# Substitutions in a minibinder against a Sulfuricella DnaJ-class chaperone

The starting design is a 63-residue minibinder with two helices joined by a loop. Its target is a Sulfuricella DnaJ-class molecular chaperone with a C-terminal zinc finger domain, possibly represented here by just one domain.

Target: MNIILAETLLAILRAHPDGLTEHDLIRKLAHDDPAFGPDAYTNELSLFQCHFILFHHLYRLRDMLWNERQGDLAIHCLKIVLHPCPDGTDLLPTTPDPLLAYYLDLTHLEKTGKQEVLEMLDAFWLRFVRNDRRAEALAELGLADPVDYPEIKRRYRELAMEHHPDRGGEMEKLQAINAAMGLLEPLLGR

Starting design: MRRRRRSRSRRREIEELLEIRGEVHEAIEEVSSSKPGDDDTEELMIILAFVLTIIDFQLDELR

The predicted pose of the binder on its target:
């Protein structure tokens, strides 16, 4: 555990008693720690590592603060809040955190390389993006499943050239093609 | 020749990211209300948290 990082996190959390998002917290840490600076945001792997390292230290800090009666750190991906310790007879931890074991185990950081990160993003797209949004975007490019990303990219390039304003193309068609490509690109791989 | 198109395309990209971000928020709340200890629920929450991180930093770059 980096003691300097833990002290920095605690100082930030105490200065924001209403809580912070992970994004706000990373940006504030970047002032003092280059591991959280702009180089971490350049690709999916480095951003995952930044995310994991932050949550690893948050969970270690949570345990330390609770055991020392210094605070009740609520960790959630939507909001991170440091509360005062509750008074009275309810001194036990309130709820098991199902993500605690994951983020405390540094082997997940070591085992998650570029391929594993891309698989996580693919799982997100398959699970949370509606099929009609993908089908509509493909149709804008004149495509239909099954189709892979290299073919999508090749088709996009052809249409962008054909409909370019310098060649008399319609601006609205080019905008539609670009919007469709935006939906079909991997995140951060744009 | 790209300034007006770039501005409108950036706005649409921001709007699309905000829509996806909203869907991610709703999914996180739904998964958080599920019973703990399900391995699929844990994996899903990890993915959603990471995707939220990506979206927020992508929005910074565009804004």
């Amino acid at each position: 555990m980096n003691i300097i990082l833990a002290e920095t996190l605690l100082a930030i959390l105490r200065a924001h008693p209403d809580g912070l998002t992970e994004h706000d917290l990373i940006r504030k840490l970047a002032h003092d720690d280059p591991a959280f600076g702009p180089d971490a945001y350049t690709n999916e792997l480095s951003l995952f590592q930044c995310h994991f390292i932050l949550f690893h230290h948050l969970y270690r800090l949570r345990d330390m603060l609770w055991n020392e009666r210094q605070g009740d750190l609520a960790i959630h991906c939507l909001k991170i809040v440091l509360h005062p310790c509750p008074d009275g007879t309810d001194l036990l931890p309130t709820t098991p955190d199902p993500l605690l074991a994951y983020y405390l185990d540094l082997t997940h950081l070591e085992k998650t390389g570029k391929q594993e990160v891309l698989e996580m993003l693919d799982a997100f797209w398959l699970r949370f993006v509606r099929n009609d949004r993908r089908a509509e975007a493909l149709a804008e490019l004149g495509l239909a499943d099954p189709v892979d990303y290299p073919e999508i990219k090749r088709r996009y390039r052809e249409l962008a050239m054909e409909h370019h304003p310098d060649r008399g193309g319609e601006m609205e068609k080019l905008q539609a093609i670009n919007a469709a490509m935006g939906l079909l690109e991997p995140l951060l791989g744009r | 020749m790209r300034r007006r198109r770039r501005s409108r395309s950036r706005r649409r990209e921001i709007e699309e990211l905000l829509e996806i971000r909203g869907e991610v928020h709703e999914a996180i709340e739904e998964v958080s209300s599920s019973k703990p200890g399900d391995d699929d629920t844990e994996e899903l929450m990890i993915i959603l948290a990471f995707v939220l991180t990506i979206i927020d930093f992508q929005l910074d770059e565009l804004r």

The binder's second helix makes most of the contacts, running from the target's Pro98 and Leu99 past Phe124 to His23 and Arg27. The first helix rests against the target's Leu78, Phe124 and Phe128. All structures and effects described here come from computation, not experiment. Each design is compared with the parent sequence, the best one up to that point.

## L44A+M45L

According to the prediction, L44A+M45L makes the binder better at holding the target. In the second helix, Ala44 keeps leucine's contact with the target's Phe128 but no longer reaches Arg127. Leu45, like methionine, lies against the target's Leu99, and the binder's Glu29 and Phe50 gain contacts. The less flexible leucine may suit this nonpolar patch, although neither substitution is tested alone. Both enter the parent sequence.

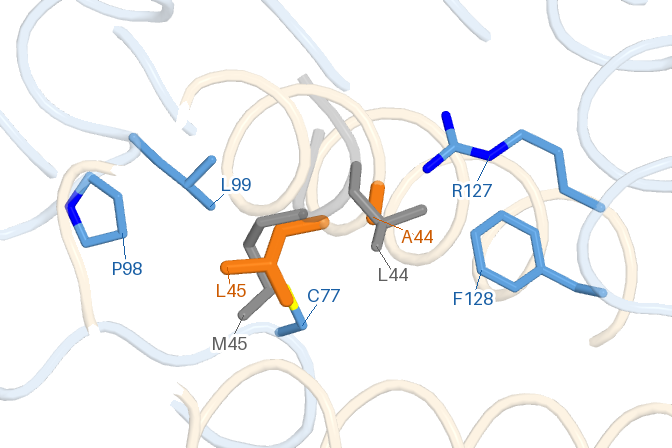
L44A+M45L near the target's Leu99, Arg127 and Phe128, with old side chains gray, new ones orange and target residues blue. Throughout, dashed lines are the polar contacts of just the one model drawn; the text goes by what most predictions agree on, which may be fewer bonds.

## E23Q+F50A

The E23Q+F50A variant is predicted to be neutral for binding. Position 23, in the first helix, trades a salt bridge with the target's Arg133 for a hydrogen bond to the Arg130 backbone. Ala50 retains the target's Phe48 but loses His51, Val117, Met120 and Leu121. The contacts do not explain why removing the ring is tolerated. The parent sequence stays.

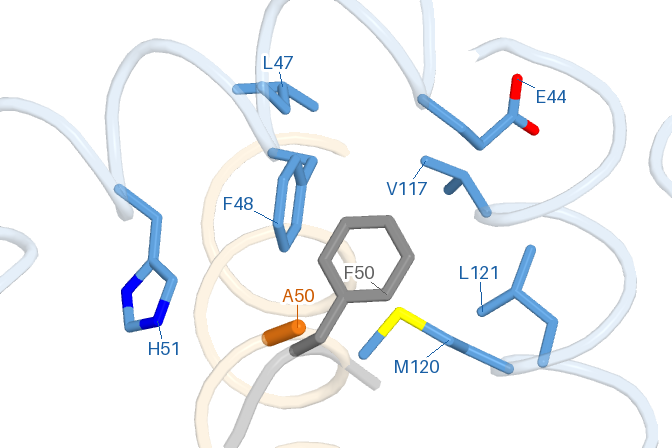
F50A beside the target's Phe48, His51, Val117, Met120 and Leu121.

## E23K+V51L

With E23K+V51L, predicted binding weakens sharply. Lys23 pairs with the target's Asp132 instead of Arg133. In the second helix, Leu51 meets the target's Trp125 in place of Phe124 and Leu187, while the binder's Ile20 and Leu48 each lose an aromatic contact. The larger leucine may disturb the packing, though the charge reversal could also contribute.

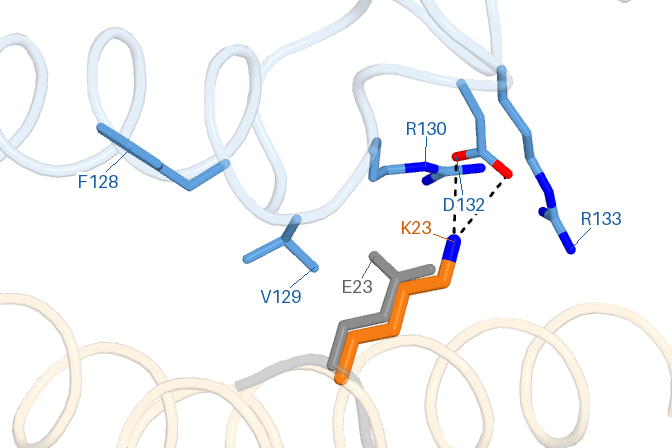
E23K near the target's Val129, Asp132 and Arg133.

## E42G+D60N

As a result of E42G+D60N, affinity toward the target is predicted to fall. Gly42 only grazes the target's Pro98, against which glutamate rested. At the far end of the second helix, uncharged Asn60 loses both the hydrogen bond to the target's His23 and the salt bridge with Arg27. That loss is a plausible cause, but glycine may also destabilize the helix.

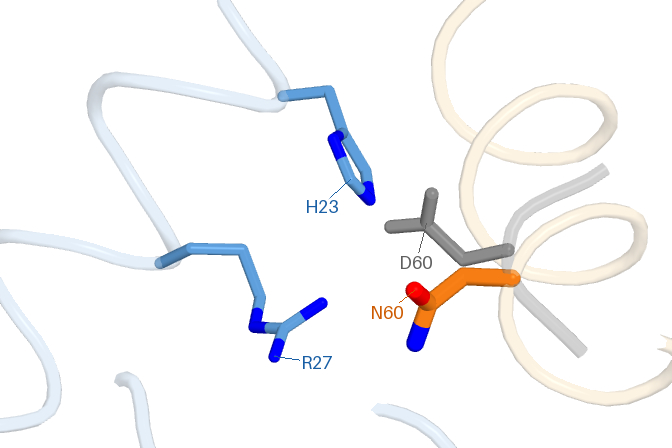
D60N beside the target's His23 and Arg27.

## L17F+E61Q

L17F+E61Q leaves the modelled hold on the target neither tighter nor looser. Position 17, in the first helix, has no lasting target contact with either side chain, and Gln61 merely brushes the target's Tyr41. Both appear peripheral to the interface, and neither substitution is kept.

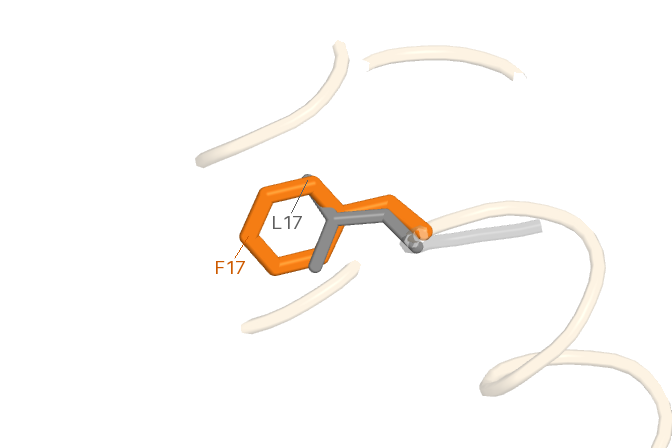
L17F, with the old binder overlaid on the new pose and no target residue near enough to draw.

## E16L+L17M

According to the prediction, E16L+L17M makes the binder no better or worse at holding the target. Leu16 meets the target's Leu183, whereas the parent's glutamate has no stable partner, and Met17 remains out of contact. This added nonpolar contact seems to count for little, and the parent sequence is retained.

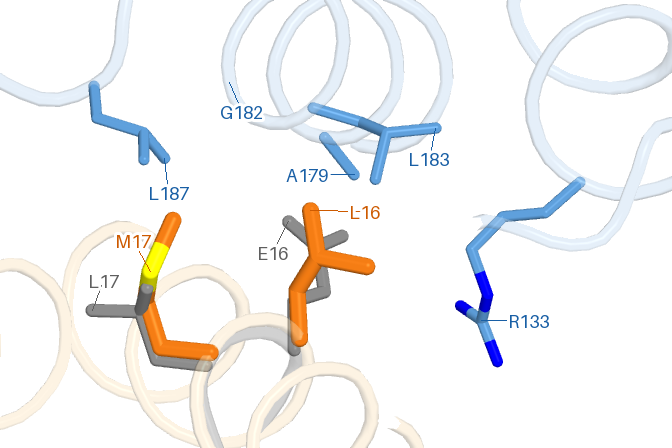
E16L+L17M near the target's Arg133, Leu183 and Leu187.

## E29R+E42T

The computed verdict on E29R+E42T is neutral for binding. The original glutamates rest on the target's Leu78 and Pro98, respectively, and their replacements hardly reach those residues. Neither acidic side chain appears essential beside these nonpolar loop residues. The parent sequence is unchanged.

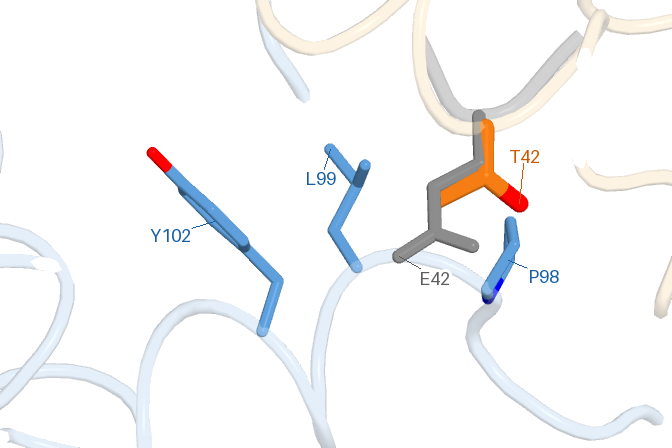
E42T beside the target's Pro98, Leu99 and Tyr102.

## I46V+E61L

With I46V+E61L, predicted binding holds steady. The shorter Val46 keeps the target's Tyr102 but loses Leu99, while position 61 still has no consistent partner. New contacts from the binder's Glu42 and Leu45 may compensate for the smaller side chain. The pair is not adopted.

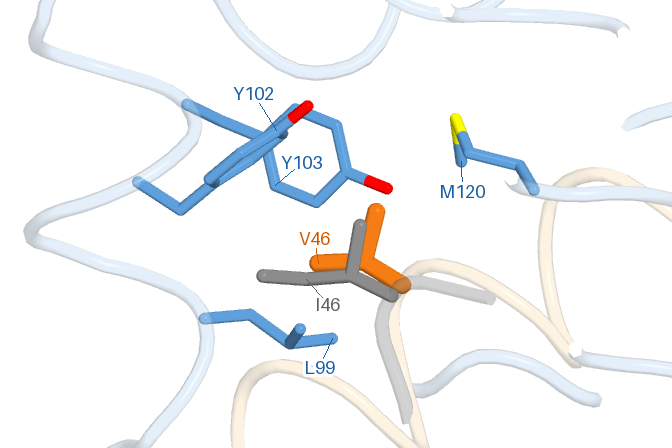
I46V among the target's Leu99, Tyr102, Tyr103 and Met120.

## E19R+E29S

As a result of E19R+E29S, predicted affinity is neither gained nor lost. In the first helix, Arg19 places a positive charge near the target's Arg133, which glutamate only skims, and Ser29 gives up the contact with the target's Leu78. Both changes look unfavorable, so these sites probably contribute little. The parent sequence stands.

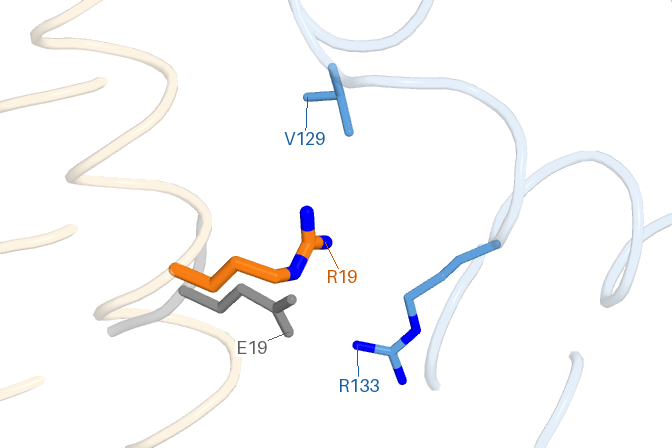
E19R near the target's Val129 and Arg133.

## R5P+R12K

The expected hold on the target is neither tighter nor looser after R5P+R12K. Neither original arginine contacts the target steadily. Pro5 also stays clear, while Lys12 reaches the target's Ala179. Proline usually disrupts helices, but here it is probably too far from the interface to matter. Neither substitution is carried forward.

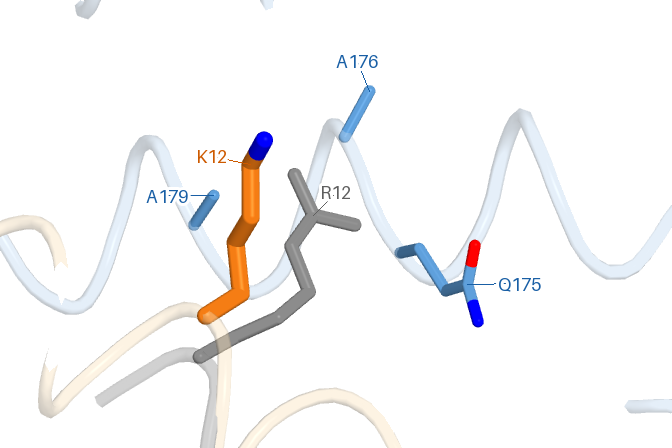
R12K near the target's Gln175, Ala176 and Ala179.

## E16M+E23M

According to the prediction, E16M+E23M leaves the binder about as good at holding the target. Met16 gains a contact with the target's Leu183, and Met23 exchanges the Arg133 salt bridge for packing against the target's Val129. As in the glutamine design, that salt bridge appears replaceable. The parent sequence remains.

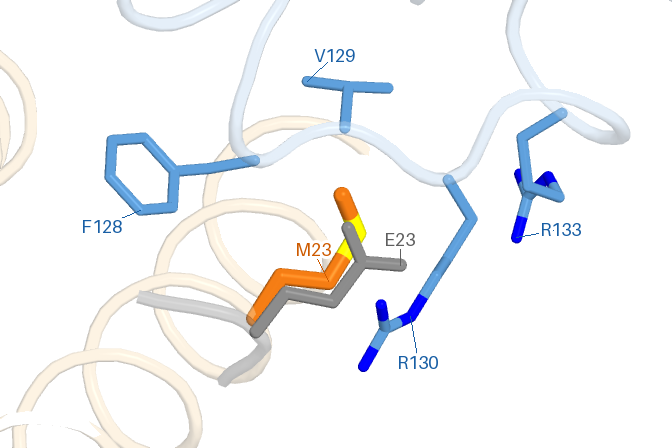
E23M beside the target's Phe128, Val129 and Arg133.

## L45F+D60E

The L45F+D60E variant is predicted to be destabilizing for binding. Phe45 still meets the target's Leu99, and Glu60 preserves the bonds to the target's His23 and Arg27. The binder's Glu29 and Phe50 lose contacts, while Ile47 and Leu52 gain some. The larger side chains may shift the helix, but the contacts give no clear cause.

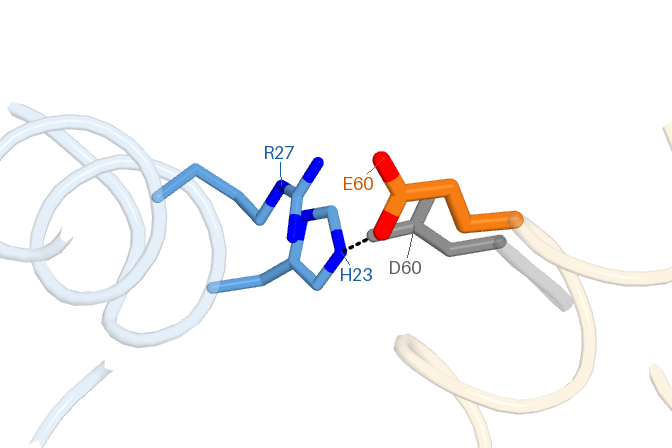
D60E beside the target's His23 and Arg27.

## G37F+V51A

With G37F+V51A, predicted binding improves. Phe37 brings the binder's loop into contact with the target's Pro98, where glycine has no steady partner. Ala51 keeps the target's Phe124 and releases Leu187, and the binder's Leu45, Ile47 and Ile54 gain contacts. A small residue at 51 may let the helix settle closer, consistent with the leucine design, but the new ring could equally account for the gain. Both substitutions join the parent sequence.

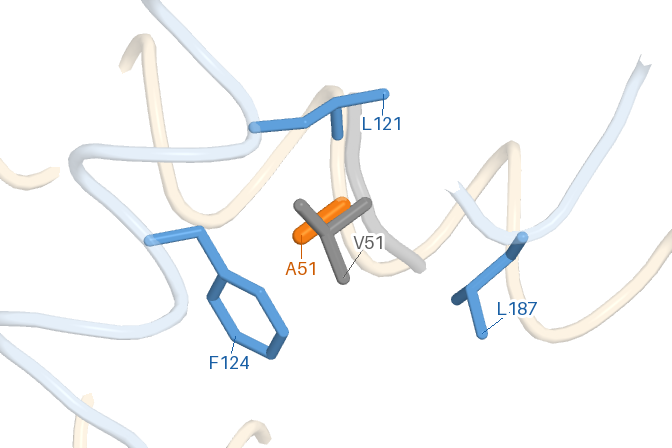
V51A beside the target's Leu121, Phe124 and Leu187.

## L48Y+T53N

As a result of L48Y+T53N, much of the predicted affinity is lost. Tyr48 contacts the target's Phe124 and Phe128, as leucine does, but the binder's Ala44 and Ile47 lose their contacts with Phe128, suggesting crowding. Where threonine hydrogen-bonds to the target's Glu22 and His51, Asn53 bonds only to Glu22. Either change could contribute.

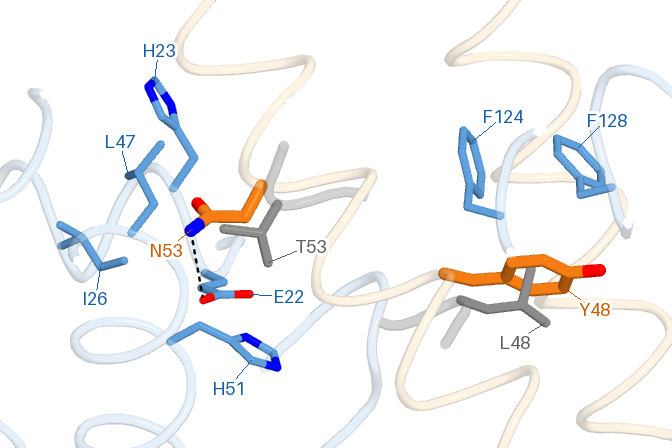
L48Y+T53N with the target's Glu22, His51, Phe124 and Phe128.

## T53N+I54L

T53N+I54L loosens the modelled hold on the target. Asn53 again lacks the bond to the target's His51. Leu54 keeps the target's Leu47 and Leu121 but exchanges Glu44 and Leu187 for Leu188. Both Asn53 designs fare worse, which suggests that threonine suits this polar site, although neither isolates the substitution.

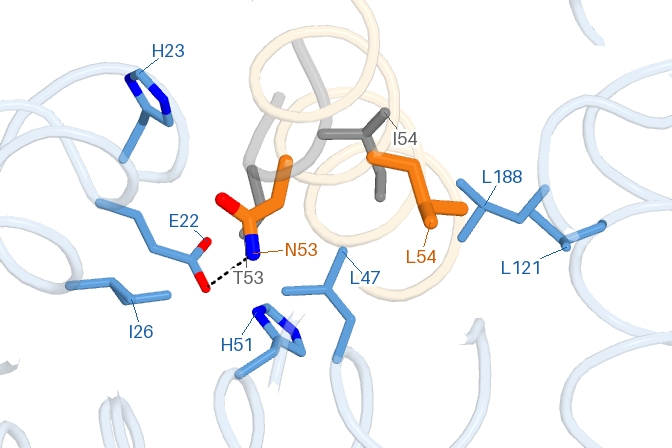
T53N+I54L with the target's Glu22, Leu47, His51, Leu121 and Leu188.

## K35G+L52Y

According to the prediction, K35G+L52Y makes the binder worse at holding the target. Loop position 35 has no regular target contact before or after. Tyr52 lies against the target's Leu78, which leucine scarcely reaches, but the binder's Thr53 loses its bond to the target's His51. The ring may displace the second helix, or glycine may loosen the loop.

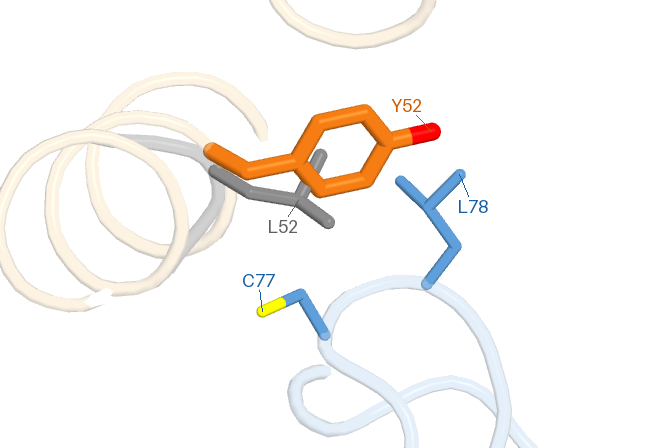
L52Y beside the target's Cys77 and Leu78.

## I55F+D60Y

The computed verdict on I55F+D60Y is destabilizing for binding. Phe55 packs against the target's Phe124 and Trp125, whereas isoleucine makes only glancing contacts. Tyr60 hydrogen-bonds to the target's Arg27 but forfeits the salt bridge and the hydrogen bond to His23. The added aromatic packing apparently does not make up for replacing aspartate, or is itself a poor fit.

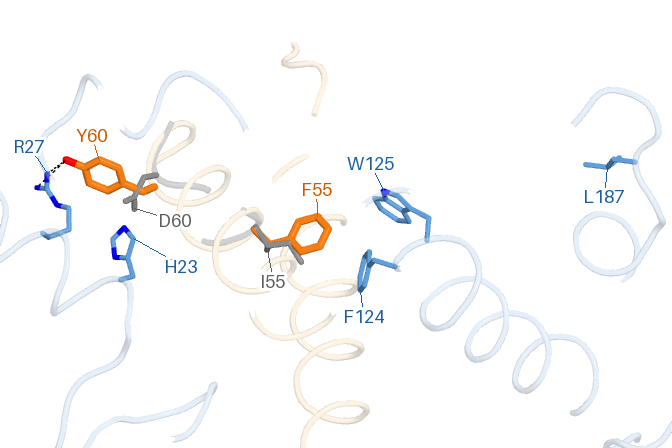
I55F+D60Y with the target's His23, Arg27, Phe124 and Trp125.

## L45R+F57V

With L45R+F57V, predicted binding weakens greatly. Arg45 keeps leucine's contacts with the target's Pro98 and Leu99 but brings a charge to that nonpolar patch. Val57 retains the target's His23, Tyr41 and Leu47 but loses Ile26, and the binder's Asp60 loses its hydrogen bond to the target's His23. A misplaced charge and an underfilled pocket are both plausible causes.

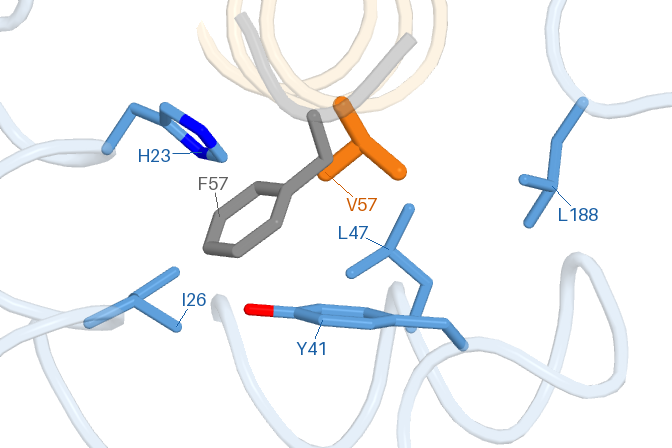
F57V among the target's His23, Ile26, Tyr41 and Leu47.

## What the predictions favor

The best design carries G37F+L44A+M45L+V51A. It is predicted to bind better than the starting design, and its modelled interface is confident.

Final design: MRRRRRSRSRRREIEELLEIRGEVHEAIEEVSSSKPFDDDTEEALIILAFALTIIDFQLDELR

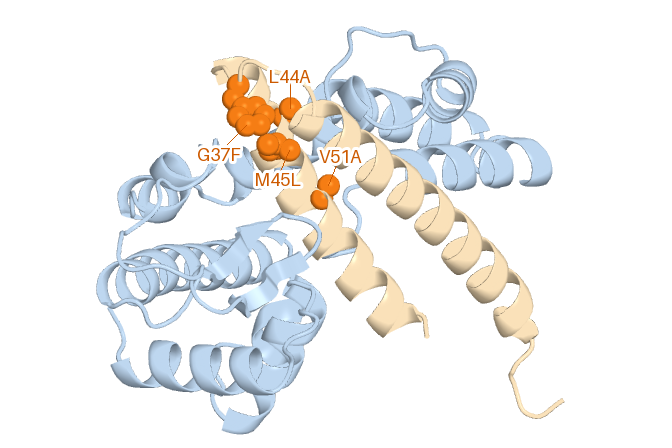
The final complex, with the target pale blue, the binder pale orange and side chains that differ from the start as orange spheres.

The predictions favor a largely nonpolar second helix with closely fitted side chains. The binder's Leu45 and loop residue Phe37 cover the target's Pro98 region. Ala44, Ile47, Leu48 and Ala51 line the target's Phe124 and Phe128, with small residues at 44 and 51. Ile54 and Phe57 supply hydrophobic bulk around the target's Leu47.

Two short polar side chains complete this surface: Thr53 bonds to the target's Glu22 and His51, and Asp60 to His23 and Arg27. Every design that replaces either has weaker predicted binding, even with glutamate at 60.

Binder positions 16, 17, 19, 29 and 61 tolerate the replacements tried, as does 50 despite its extensive contacts. The predictions argue against larger side chains at 45, 48, 51, 52 and 55, a positive charge at 23 or 45, and a smaller residue at 57. Because all substitutions come in pairs, each of these preferences remains an inference.